The starting design is a 93-residue minibinder that lays one face of its β-sheet against an Hda lid domain-containing protein. Every structure and outcome here is computed rather than measured, however plausible it looks.

Target sequence: MAPTPDSPSQIALPLAPRAGDAPRRIVIGNANAPVIEALSDPARWPFGTAVLTGPPRSGKSLIGEWAAGRGIAVIDGADREDEHALFHRWNAGQEGGARAGQPLLLIADRQPWRAALPDLASRLGGSLQLAIGAPDDAMAAQLIEALAEQRGLSLAEGAADYLVPRAERSFAGLERLVLAIDRISLERQVPATMSVWRAALEALNGPEQGRLI

Starting design: DYWEVIDESAELDYDFDLDDLIDAARNSDLQFIEFDFEDDDGDDMRANVAFIYQDGDPDSDYAHLVITVYKKDPDDPDILWFADVYILKLKRQ

Modelled complex:
């Protein structure tokens, strides 16, 4: 049999991931609406501190950038920082120094984030806990459109209606789906229409994805 | 040790046993606990309760008990809406 139909202009080398891999705007939906609401009123936070967690690719860092623009001090990747340094940073916000009154947002990748240092653990436990949930159908549709827009990918009419019921329901899964659509459309030099959508879903729903866990 | 509540940031709207919460949070390995409850209106809620020594000093006679209350989203109980926070000042007896 001749080379597969998705045989590529594979002579071209893959490019390094671009800065545009991150969402360019925050999609607000069921999963993050409580987070956005809490970030809009940091005066209510216990000890002026909140902890943000959520699944991979859920936009935590972009939310952090938005929060920083509103005057909130943000530590992205707080769960990878030295715990003694983080403990001292938390205390610095409480002691009436230059940081007095400035809210602090700690973004963590671990869910839950369980600090090993007991004094840090208690302070984190006394901080407001903000967690991004899983996207529902409406949010998944908006995420697909936003991810395509970010990549300059034009999806034909009806894409969300077709893709949402068939897609893995996670932020990372939706991103992989849009990336697969983009790749197949480019390789085949055709618009991202139904045939491309089906091919992308087939590529992602291989033997492992066709099996329930 | 016994810890007495000597100040409150706001009047507590929930019928919690504060002595039990203080003991549970202080004796937790992480010095905080989390539990679900139902409020007077029948809404599904979650509380987070943390015990925090003043100045990070376990020999201090003073601490805070922080009670943070969330309402569970009616459509997805894993989604939590911040509702209330209470900061209680405690003195070791």
């Amino acid at each position: 049999m001749a080379p597969t139909p998705d045989s590529p202009s594979q002579i071209a080398l893959p490019l390094a991931p671009r800065a545009g891999d991150a969402p360019r705007r925050i999609v607000i939906g069921n999963a993050n609406a409580p987070v956005i609401e809490a970030l809009s009123d940091p005066a209510r936070w216990p000890f002026g501190t909140a902890v943000l967690t959520g699944p991979p690719r859920s936009g935590k860092s972009l939310i952090g950038e938005w929060a920083a623009g509103r005057g909130i001090a943000v530590i992205d990747g707080a769960d990878r920082e030295d715990e003694h340094a983080l403990f001292h940073r938390w205390n610095a916000g409480q002691e009436g120094g230059a940081r007095a009154g400035q809210p602090l947002l700690l973004i963590a990748d671990r869910q839950p984030w369980r600090a090993a240092l007991p004094d840090l653990a208690s302070r984190l436990g006394g901080s407001l806990q903000l967690a991004i949930g899983a996207p529902d159908d409406a949010m998944a549709a908006q995420l697909i459109e936003a991810l395509a827009e970010q990549r300059g990918l034009s999806l034909a009419e009806g894409a969300a209606d077709y893709l949402v019921p068939r897609a893995e329901r996670s932020f990372a899964g939706l991103e992989r789906l849009v990336l697969a659509i983009d790749r197949i459309s480019l390789e085949r030099q055709v618009p991202a229409t139904m045939s491309v959508w089906r091919a992308a879903l087939e590529a992602l729903n291989g033997p492992e994805q066709g099996r329930l866990i | 040790d016994y810890w007495e509540v000597i100040d409150e940031s706001a009047e507590l709207d929930y019928d919690f046993d504060l002595d039990d919460l203080i003991d549970a949070a202080r004796n937790s390995d992480l010095q905080f606990i989390e539990f679900d409850f139902e409020d007077d209106d029948g809404d599904d809620m979650r509380a987070n309760v943390a015990f925090i020594y003043q100045d990070g000093d376990p020999d201090s006679d003073y601490a805070h008990l922080v009670i943070t209350v969330y309402k569970k989203d009616p459509d997805d109980p894993d989604i939590l809406w911040f509702a209330d926070v209470y900061i209680l000042k405690l003195k070791r007896q």

Binder residues Ile52, His64, Val66 and Ile87 gather around target Phe47, with binder Val85 on neighbouring Pro46. The binder's Tyr70 and Phe82 share target Leu128, its Ile79 and Trp81 meet target Pro34, and its Phe32 and Ala50 cover target Gly125. This design is the first current lead, and each mutant is made from the current lead and compared with it.

## Mutant 1: p.Phe82Leu

Binder Phe82, on strand 5, rests against target Arg44 and Leu128. Would you classify p.Phe82Leu as affinity-enhancing, affinity-reducing or neutral?

Result: Predicted to be strongly affinity-reducing. No reliable pose emerges. Leucine is still hydrophobic, but may lack the breadth to span both partners.

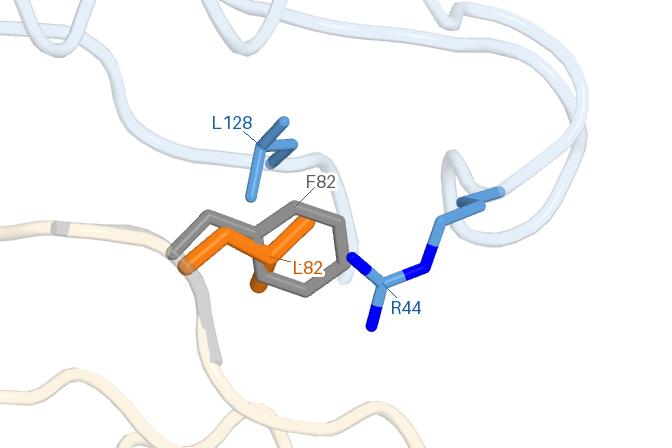
Mutation p.Phe82Leu on the earlier pose, with the old side chain gray, the new one orange, and target Arg44 and Leu128 blue. Only one of the repeated predictions is pictured each time, with dashes for its possible hydrogen bonds; a bond that most other predictions lack is treated as absent in the text.

## Mutant 2: p.Val66Tyr

Binder Val66, on strand 4, touches target Phe47 and Gly126. Where does p.Val66Tyr stand relative to the current lead?

Result: Far behind in predicted binding. The binder's placement becomes uncertain, probably because this spot has little room for a larger side chain.

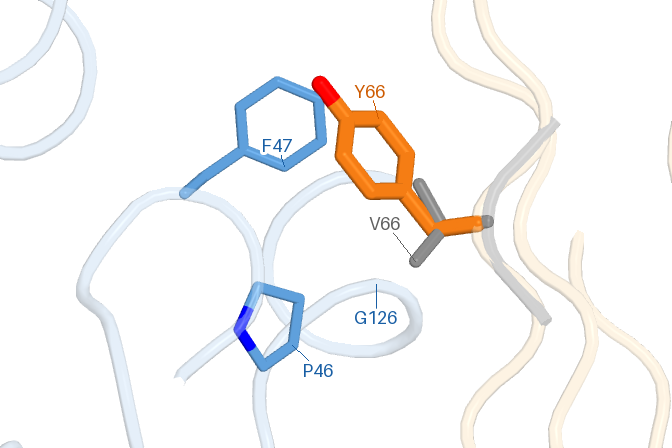
Mutation p.Val66Tyr on the earlier pose, beside target Pro46, Phe47 and Gly126.

## Mutant 3: p.Ile52Leu

Binder Ile52, on strand 3, contacts target Phe47, Ser122 and Arg123. Does p.Ile52Leu improve complementarity?

Result: No, predicted binding worsens, and the pose is unreliable. These residues are isomers, so shape may matter, as may the preference of β-branched isoleucine for strands.

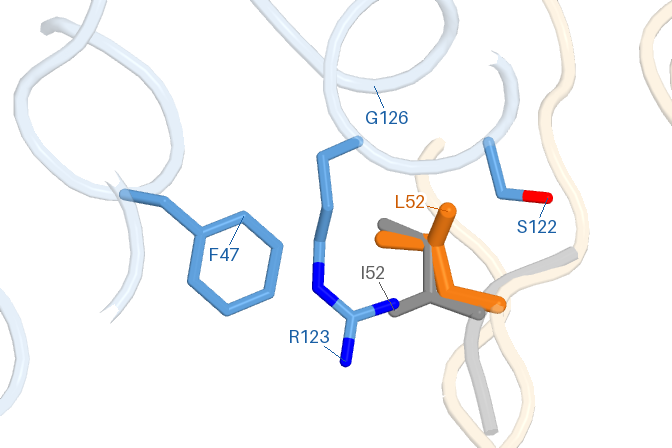
Mutation p.Ile52Leu near target Phe47, Ser122 and Arg123.

## Mutant 4: p.Tyr70Thr

Binder Tyr70, on strand 4, lies against target Leu128 and Gln129 and hydrogen-bonds to the latter's backbone. Is p.Tyr70Thr expected to enhance or reduce affinity?

Result: Expected to reduce it, with no dependable pose. Threonine keeps a hydroxyl but probably cannot match tyrosine's reach or packing surface.

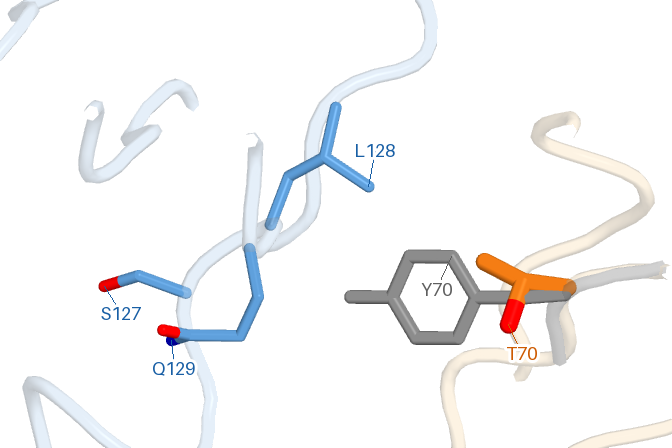
Mutation p.Tyr70Thr on the earlier pose, beside target Leu128 and Gln129.

## Mutant 5: p.Ile52Glu

Binder Ile52 touches both aromatic Phe47 and positively charged Arg123 on the target. How would you classify p.Ile52Glu?

Result: Strongly affinity-reducing in the prediction, which settles on no clear pose. Glutamate could pair with arginine, but burying charge beside Phe47 likely costs more.

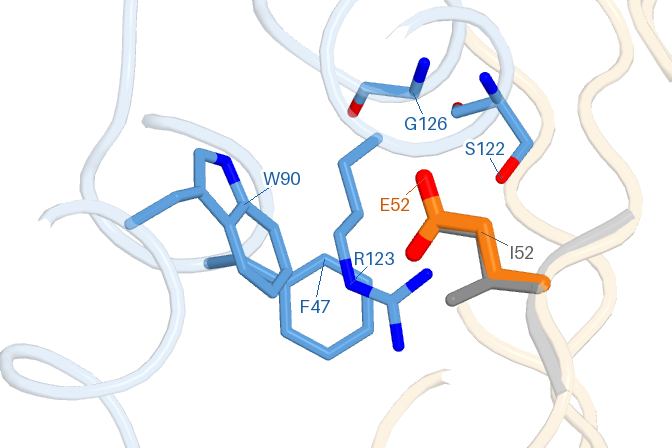
Mutation p.Ile52Glu on the earlier pose, near target Phe47, Ser122 and Arg123.

## Mutant 6: p.Asp55Gly

Binder Asp55, in a loop, only grazes target Arg123. Where does p.Asp55Gly stand against the current lead?

Result: Far ahead in predicted binding, and it becomes the current lead. Gly55 also just brushes Arg123, while binder Leu30 loses contact with target Arg114. The contacts do not explain the gain; glycine may let the loop bend more comfortably.

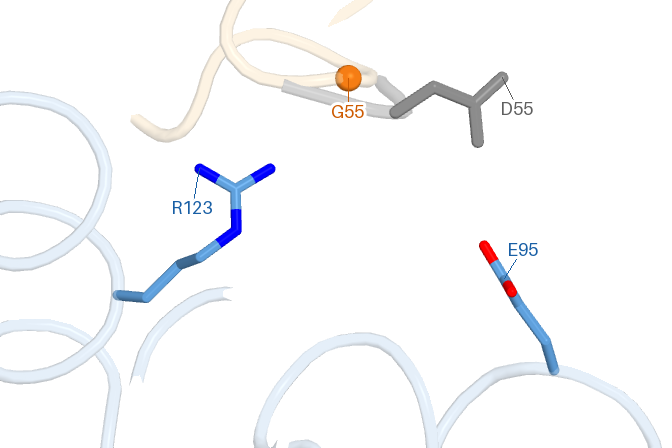
Mutation p.Asp55Gly with target Glu95 and Arg123.

## Mutant 7: p.Val66Ile and p.Trp81Val

Binder Val66 meets target Phe47 and Gly126, while binder Trp81, on strand 5, covers Ala33, Pro34 and Glu37 of a target helix. Do p.Val66Ile and p.Trp81Val together improve the fit?

Result: No, predicted binding worsens sharply, leaving no trustworthy pose. Crowding at position 66, loss of the broad tryptophan ring, or both could be responsible.

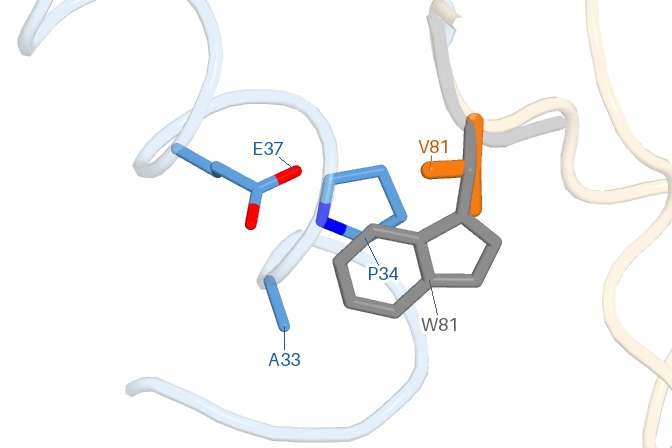
Mutation p.Trp81Val on the earlier pose, facing target Ala33, Pro34 and Glu37.

## Mutant 8: p.Ile79His and p.Phe82Gln

Binder loop residue Ile79 touches target Asn30 and Pro34, and binder Phe82 spans target Arg44 and Leu128. Should p.Ile79His with p.Phe82Gln raise or lower affinity?

Result: Expected to lower it greatly. The pose is uncertain. Both mutations make hydrophobic contacts more polar, a plausible cause, though their effects cannot be separated.

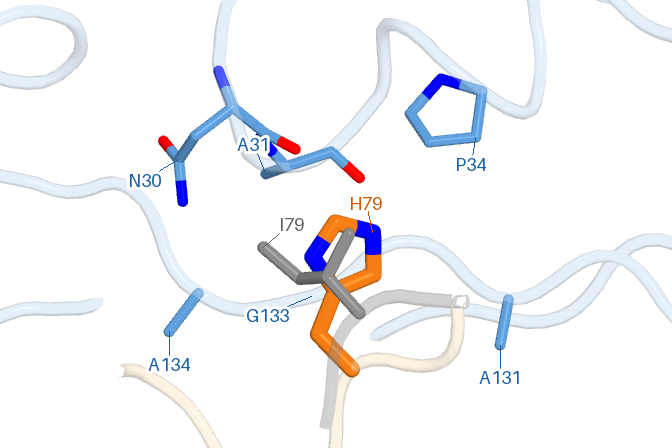
Mutation p.Ile79His near target Asn30, Ala31 and Pro34.

## Mutant 9: p.Ile79Gln

Here binder Ile79, the partner of target Asn30 and Pro34, changes alone. Is p.Ile79Gln enhancing, reducing or neutral?

Result: Predicted to be strongly affinity-reducing, without a convincing pose. Proline's nonpolar ring probably suits a hydrocarbon neighbour better than an amide.

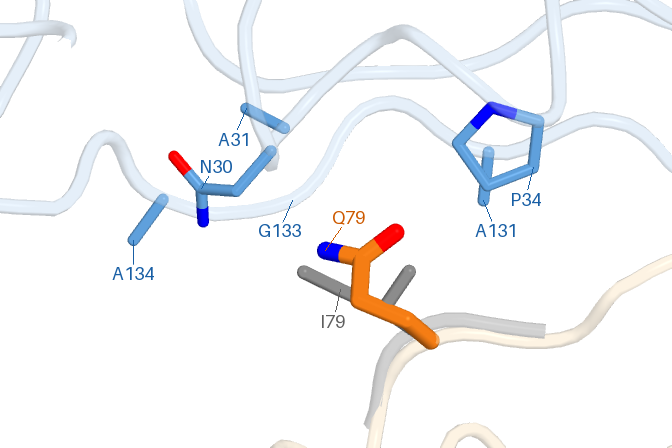
Mutation p.Ile79Gln near target Asn30, Ala31 and Pro34.

## Mutant 10: p.Phe32Gln

Binder loop residue Phe32 lies over target Gly125. Where does p.Phe32Gln place relative to the current lead?

Result: Far behind in computed binding. Gln32 still reaches Gly125, but binder Tyr70 stops packing against target Gln129. Glycine leaves a flat patch on the helix, which a nonpolar ring may cover best.

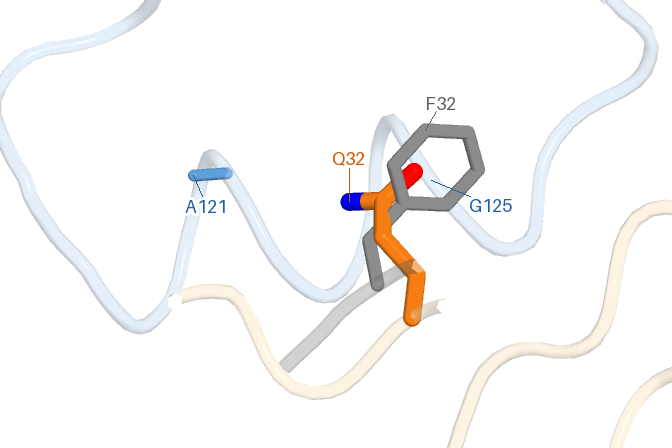
Mutation p.Phe32Gln beside target Ala121 and Gly125.

## Mutant 11: p.Asp7Glu

Binder Asp7, on strand 1, makes no lasting contact with the target. Does p.Asp7Glu improve the interaction?

Result: Yes, predicted binding improves, and the mutation joins p.Asp55Gly in the current lead. Glu7 makes no lasting contact either, so the interface offers no explanation. Glutamate may simply suit a strand better.

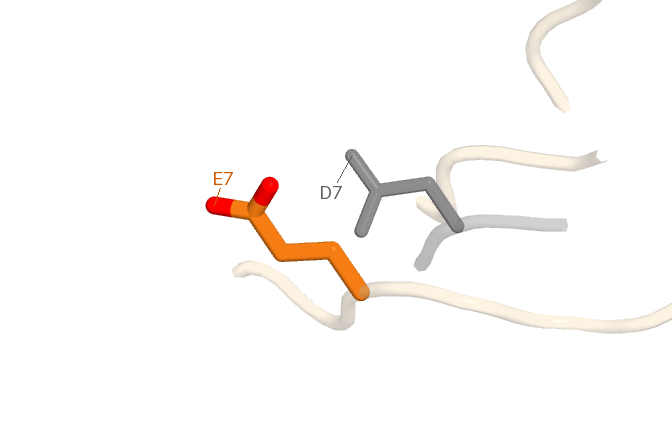
Mutation p.Asp7Glu, with no target residue close enough to draw.

## Mutant 12: p.Asp57Gly and p.Asp84Tyr

Binder loop residue Asp57 has no regular target partner, and binder Asp84, on strand 5, skims target Arg44. Is p.Asp57Gly with p.Asp84Tyr expected to enhance or reduce affinity?

Result: Expected to enhance it, and both are carried forward. Gly57 brushes target Asp119, and Tyr84 still only skims Arg44. Elsewhere, binder Asp29 gains a backbone hydrogen bond to target Arg114, while binder Gln31 packs against Arg114 and bonds to the backbone of target Trp113. Loop freedom or reduced negative charge may help, but neither mutation can be credited alone.

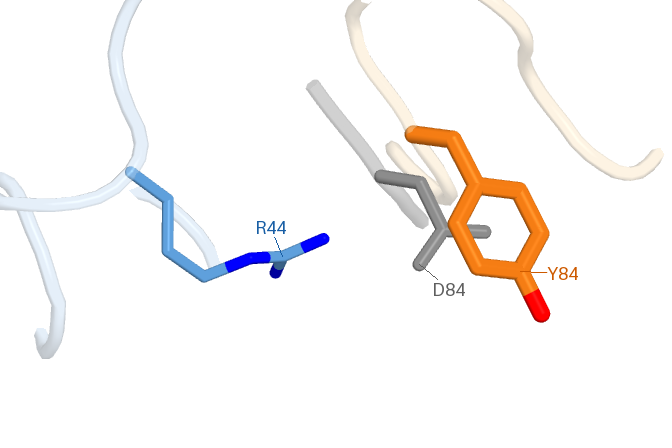
Mutation p.Asp84Tyr beside target Arg44.

## Mutant 13: p.Ile52Phe and p.Tyr70Lys

Binder Ile52 sits against target Phe47, Ser122 and Arg123; binder Tyr70 contacts target Leu128 and the Gln129 backbone. Do p.Ile52Phe and p.Tyr70Lys improve complementarity?

Result: No, modelled binding is far worse. Phe52 adds target Trp90 to its contacts, while Lys70 keeps the hydrogen bond but loses Leu128. The pose shifts, and the links to target Trp113 and Arg114 disappear. Extra bulk, lost ring packing or both may be responsible.

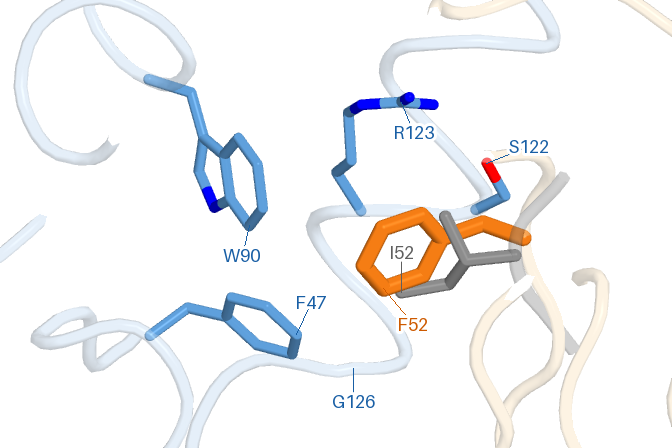
Mutation p.Ile52Phe among target Phe47, Trp90, Ser122 and Arg123.

## Mutant 14: p.Phe32His and p.Tyr70Arg

In the current lead, Phe32 touches target Gly125 and Gln129, and Tyr70 rests on target Leu128. Should p.Phe32His with p.Tyr70Arg raise or lower affinity?

Result: Expected to lower it greatly. His32 retains only Gly125; Arg70 keeps the bond to the Gln129 backbone but loses Leu128. Binder Gln31 gains target Ser122, while the links to target Trp113 and Arg114 vanish. The hydrogen bond apparently cannot offset the pair's lost packing.

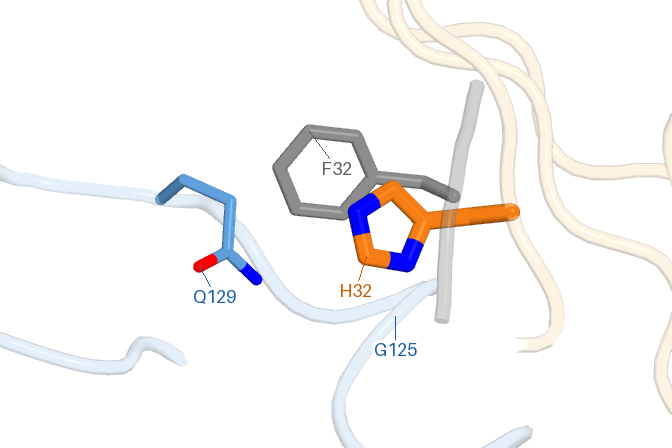
Mutation p.Phe32His beside target Gly125 and Gln129.

## Mutant 15: p.Val85Asp

Binder Val85, on strand 5, presses against target Pro46. How would you classify p.Val85Asp?

Result: Predicted to be strongly affinity-reducing, with no well-defined pose. Aspartate is close to valine in size, but its charge probably suits proline poorly, and it is a weak strand former.

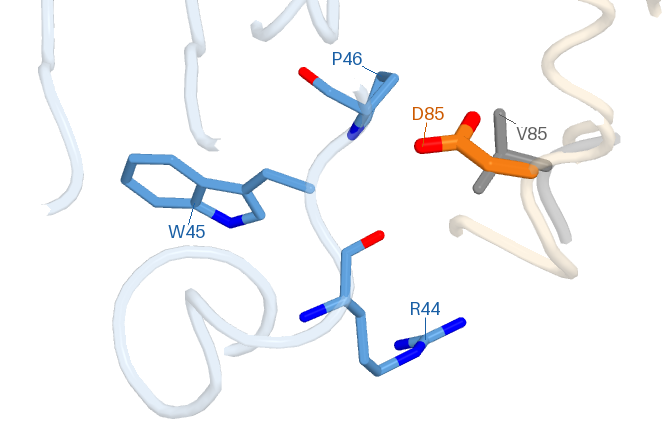
Mutation p.Val85Asp on the earlier pose, near target Arg44, Trp45 and Pro46.

## Mutant 16: p.Val66Met

Binder Val66 nestles against target Phe47 and Gly126. Where does the longer, flexible p.Val66Met stand against the current lead?

Result: Far behind in predicted binding. Met66 keeps Phe47 but trades Gly126 for target Pro46. Binder Gln31 picks up target Ser122, and the links to target Trp113 and Arg114 are lost. As with tyrosine, excess size is the likely problem.

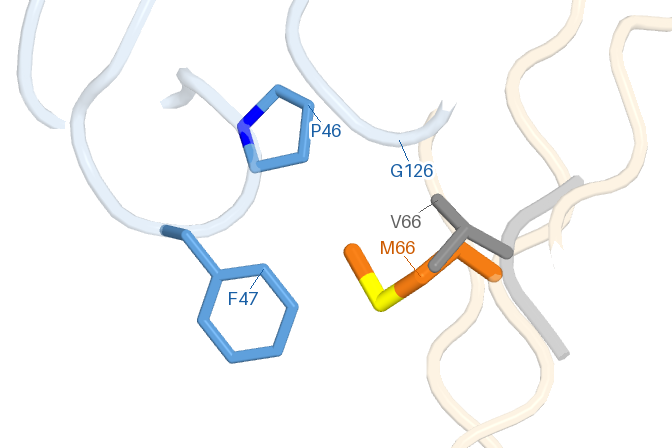
Mutation p.Val66Met beside target Pro46, Phe47 and Gly126.

## Mutant 17: p.Asn48Glu

Binder Asn48, on strand 3, makes only glancing contact with target Gln129. Does p.Asn48Glu improve the fit?

Result: No, predicted binding worsens greatly, and the pose becomes unreliable. So faint a contact does not explain this; added length or charge may be unwelcome here.

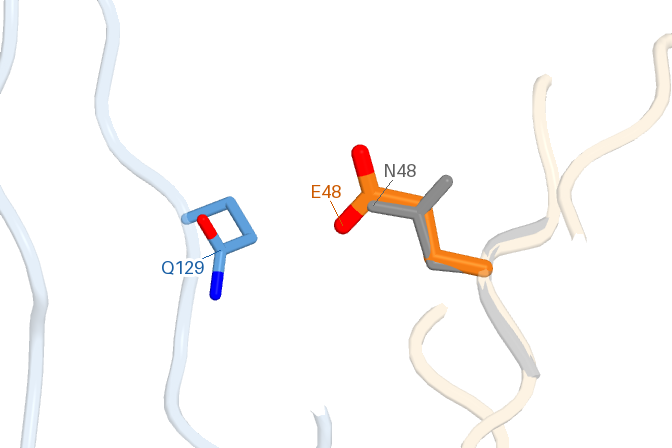
Mutation p.Asn48Glu on the earlier pose, near target Gln129.

## Mutant 18: p.Val85Ile

Binder Val85 contacts target Pro46, and p.Val85Ile adds one carbon. Is it expected to enhance or reduce affinity?

Result: Expected to reduce it. Ile85 keeps Pro46, but binder Asp29 and Gln31 lose their links to target Arg114, and Gln31 its bond to the backbone of target Ala115. Even a little extra bulk may disturb how the binder sits.

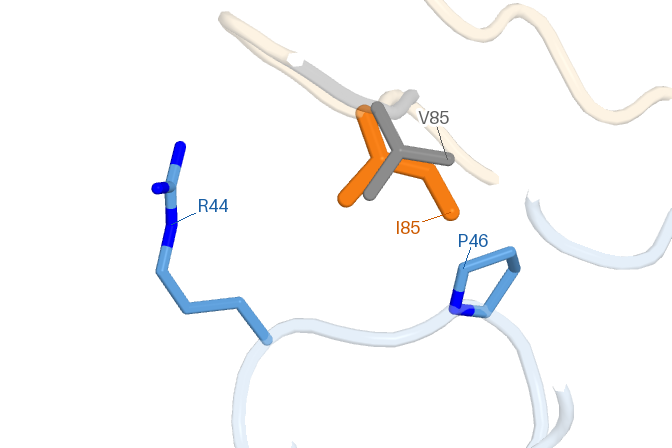
Mutation p.Val85Ile beside target Arg44 and Pro46.

## What this target wants

The best design is mutant 12, carrying p.Asp7Glu, p.Asp55Gly, p.Asp57Gly and p.Asp84Tyr. Its predicted binding is far better than the starting design's, and its interface is modelled with confidence.

Final design: DYWEVIEESAELDYDFDLDDLIDAARNSDLQFIEFDFEDDDGDDMRANVAFIYQGGGPDSDYAHLVITVYKKDPDDPDILWFAYVYILKLKRQ

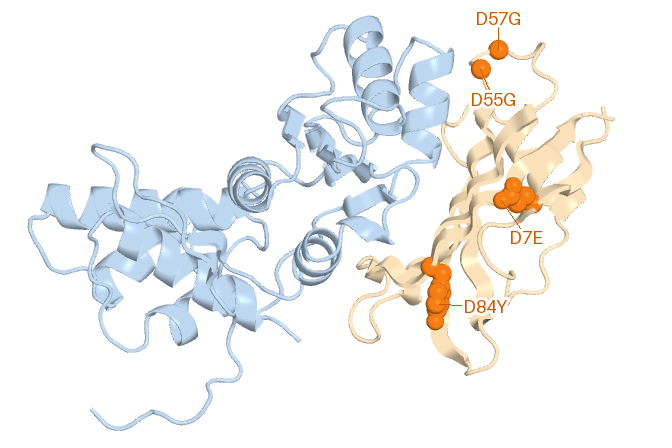
The final complex, with the target pale blue, the binder pale orange and side chains that differ from the start as orange spheres.

The predictions favor compact, β-branched hydrophobic residues around target Pro46 and Phe47: isoleucine at binder position 52 and valine at 66 and 85. They also favor binder Ile79 against target Pro34, and aromatic rings at binder positions 32, 70 and 82 to cover target Gly125, Leu128 and Arg44. Binder Trp81 looks worth keeping, although it changes only as part of a pair.

The predicted gains come from replacing aspartates outside this core, most clearly with glycine at binder position 55. Within the core, the predictions argue against added bulk, polar or charged replacements and the loss of rings, and at its edge against glutamate at binder position 48.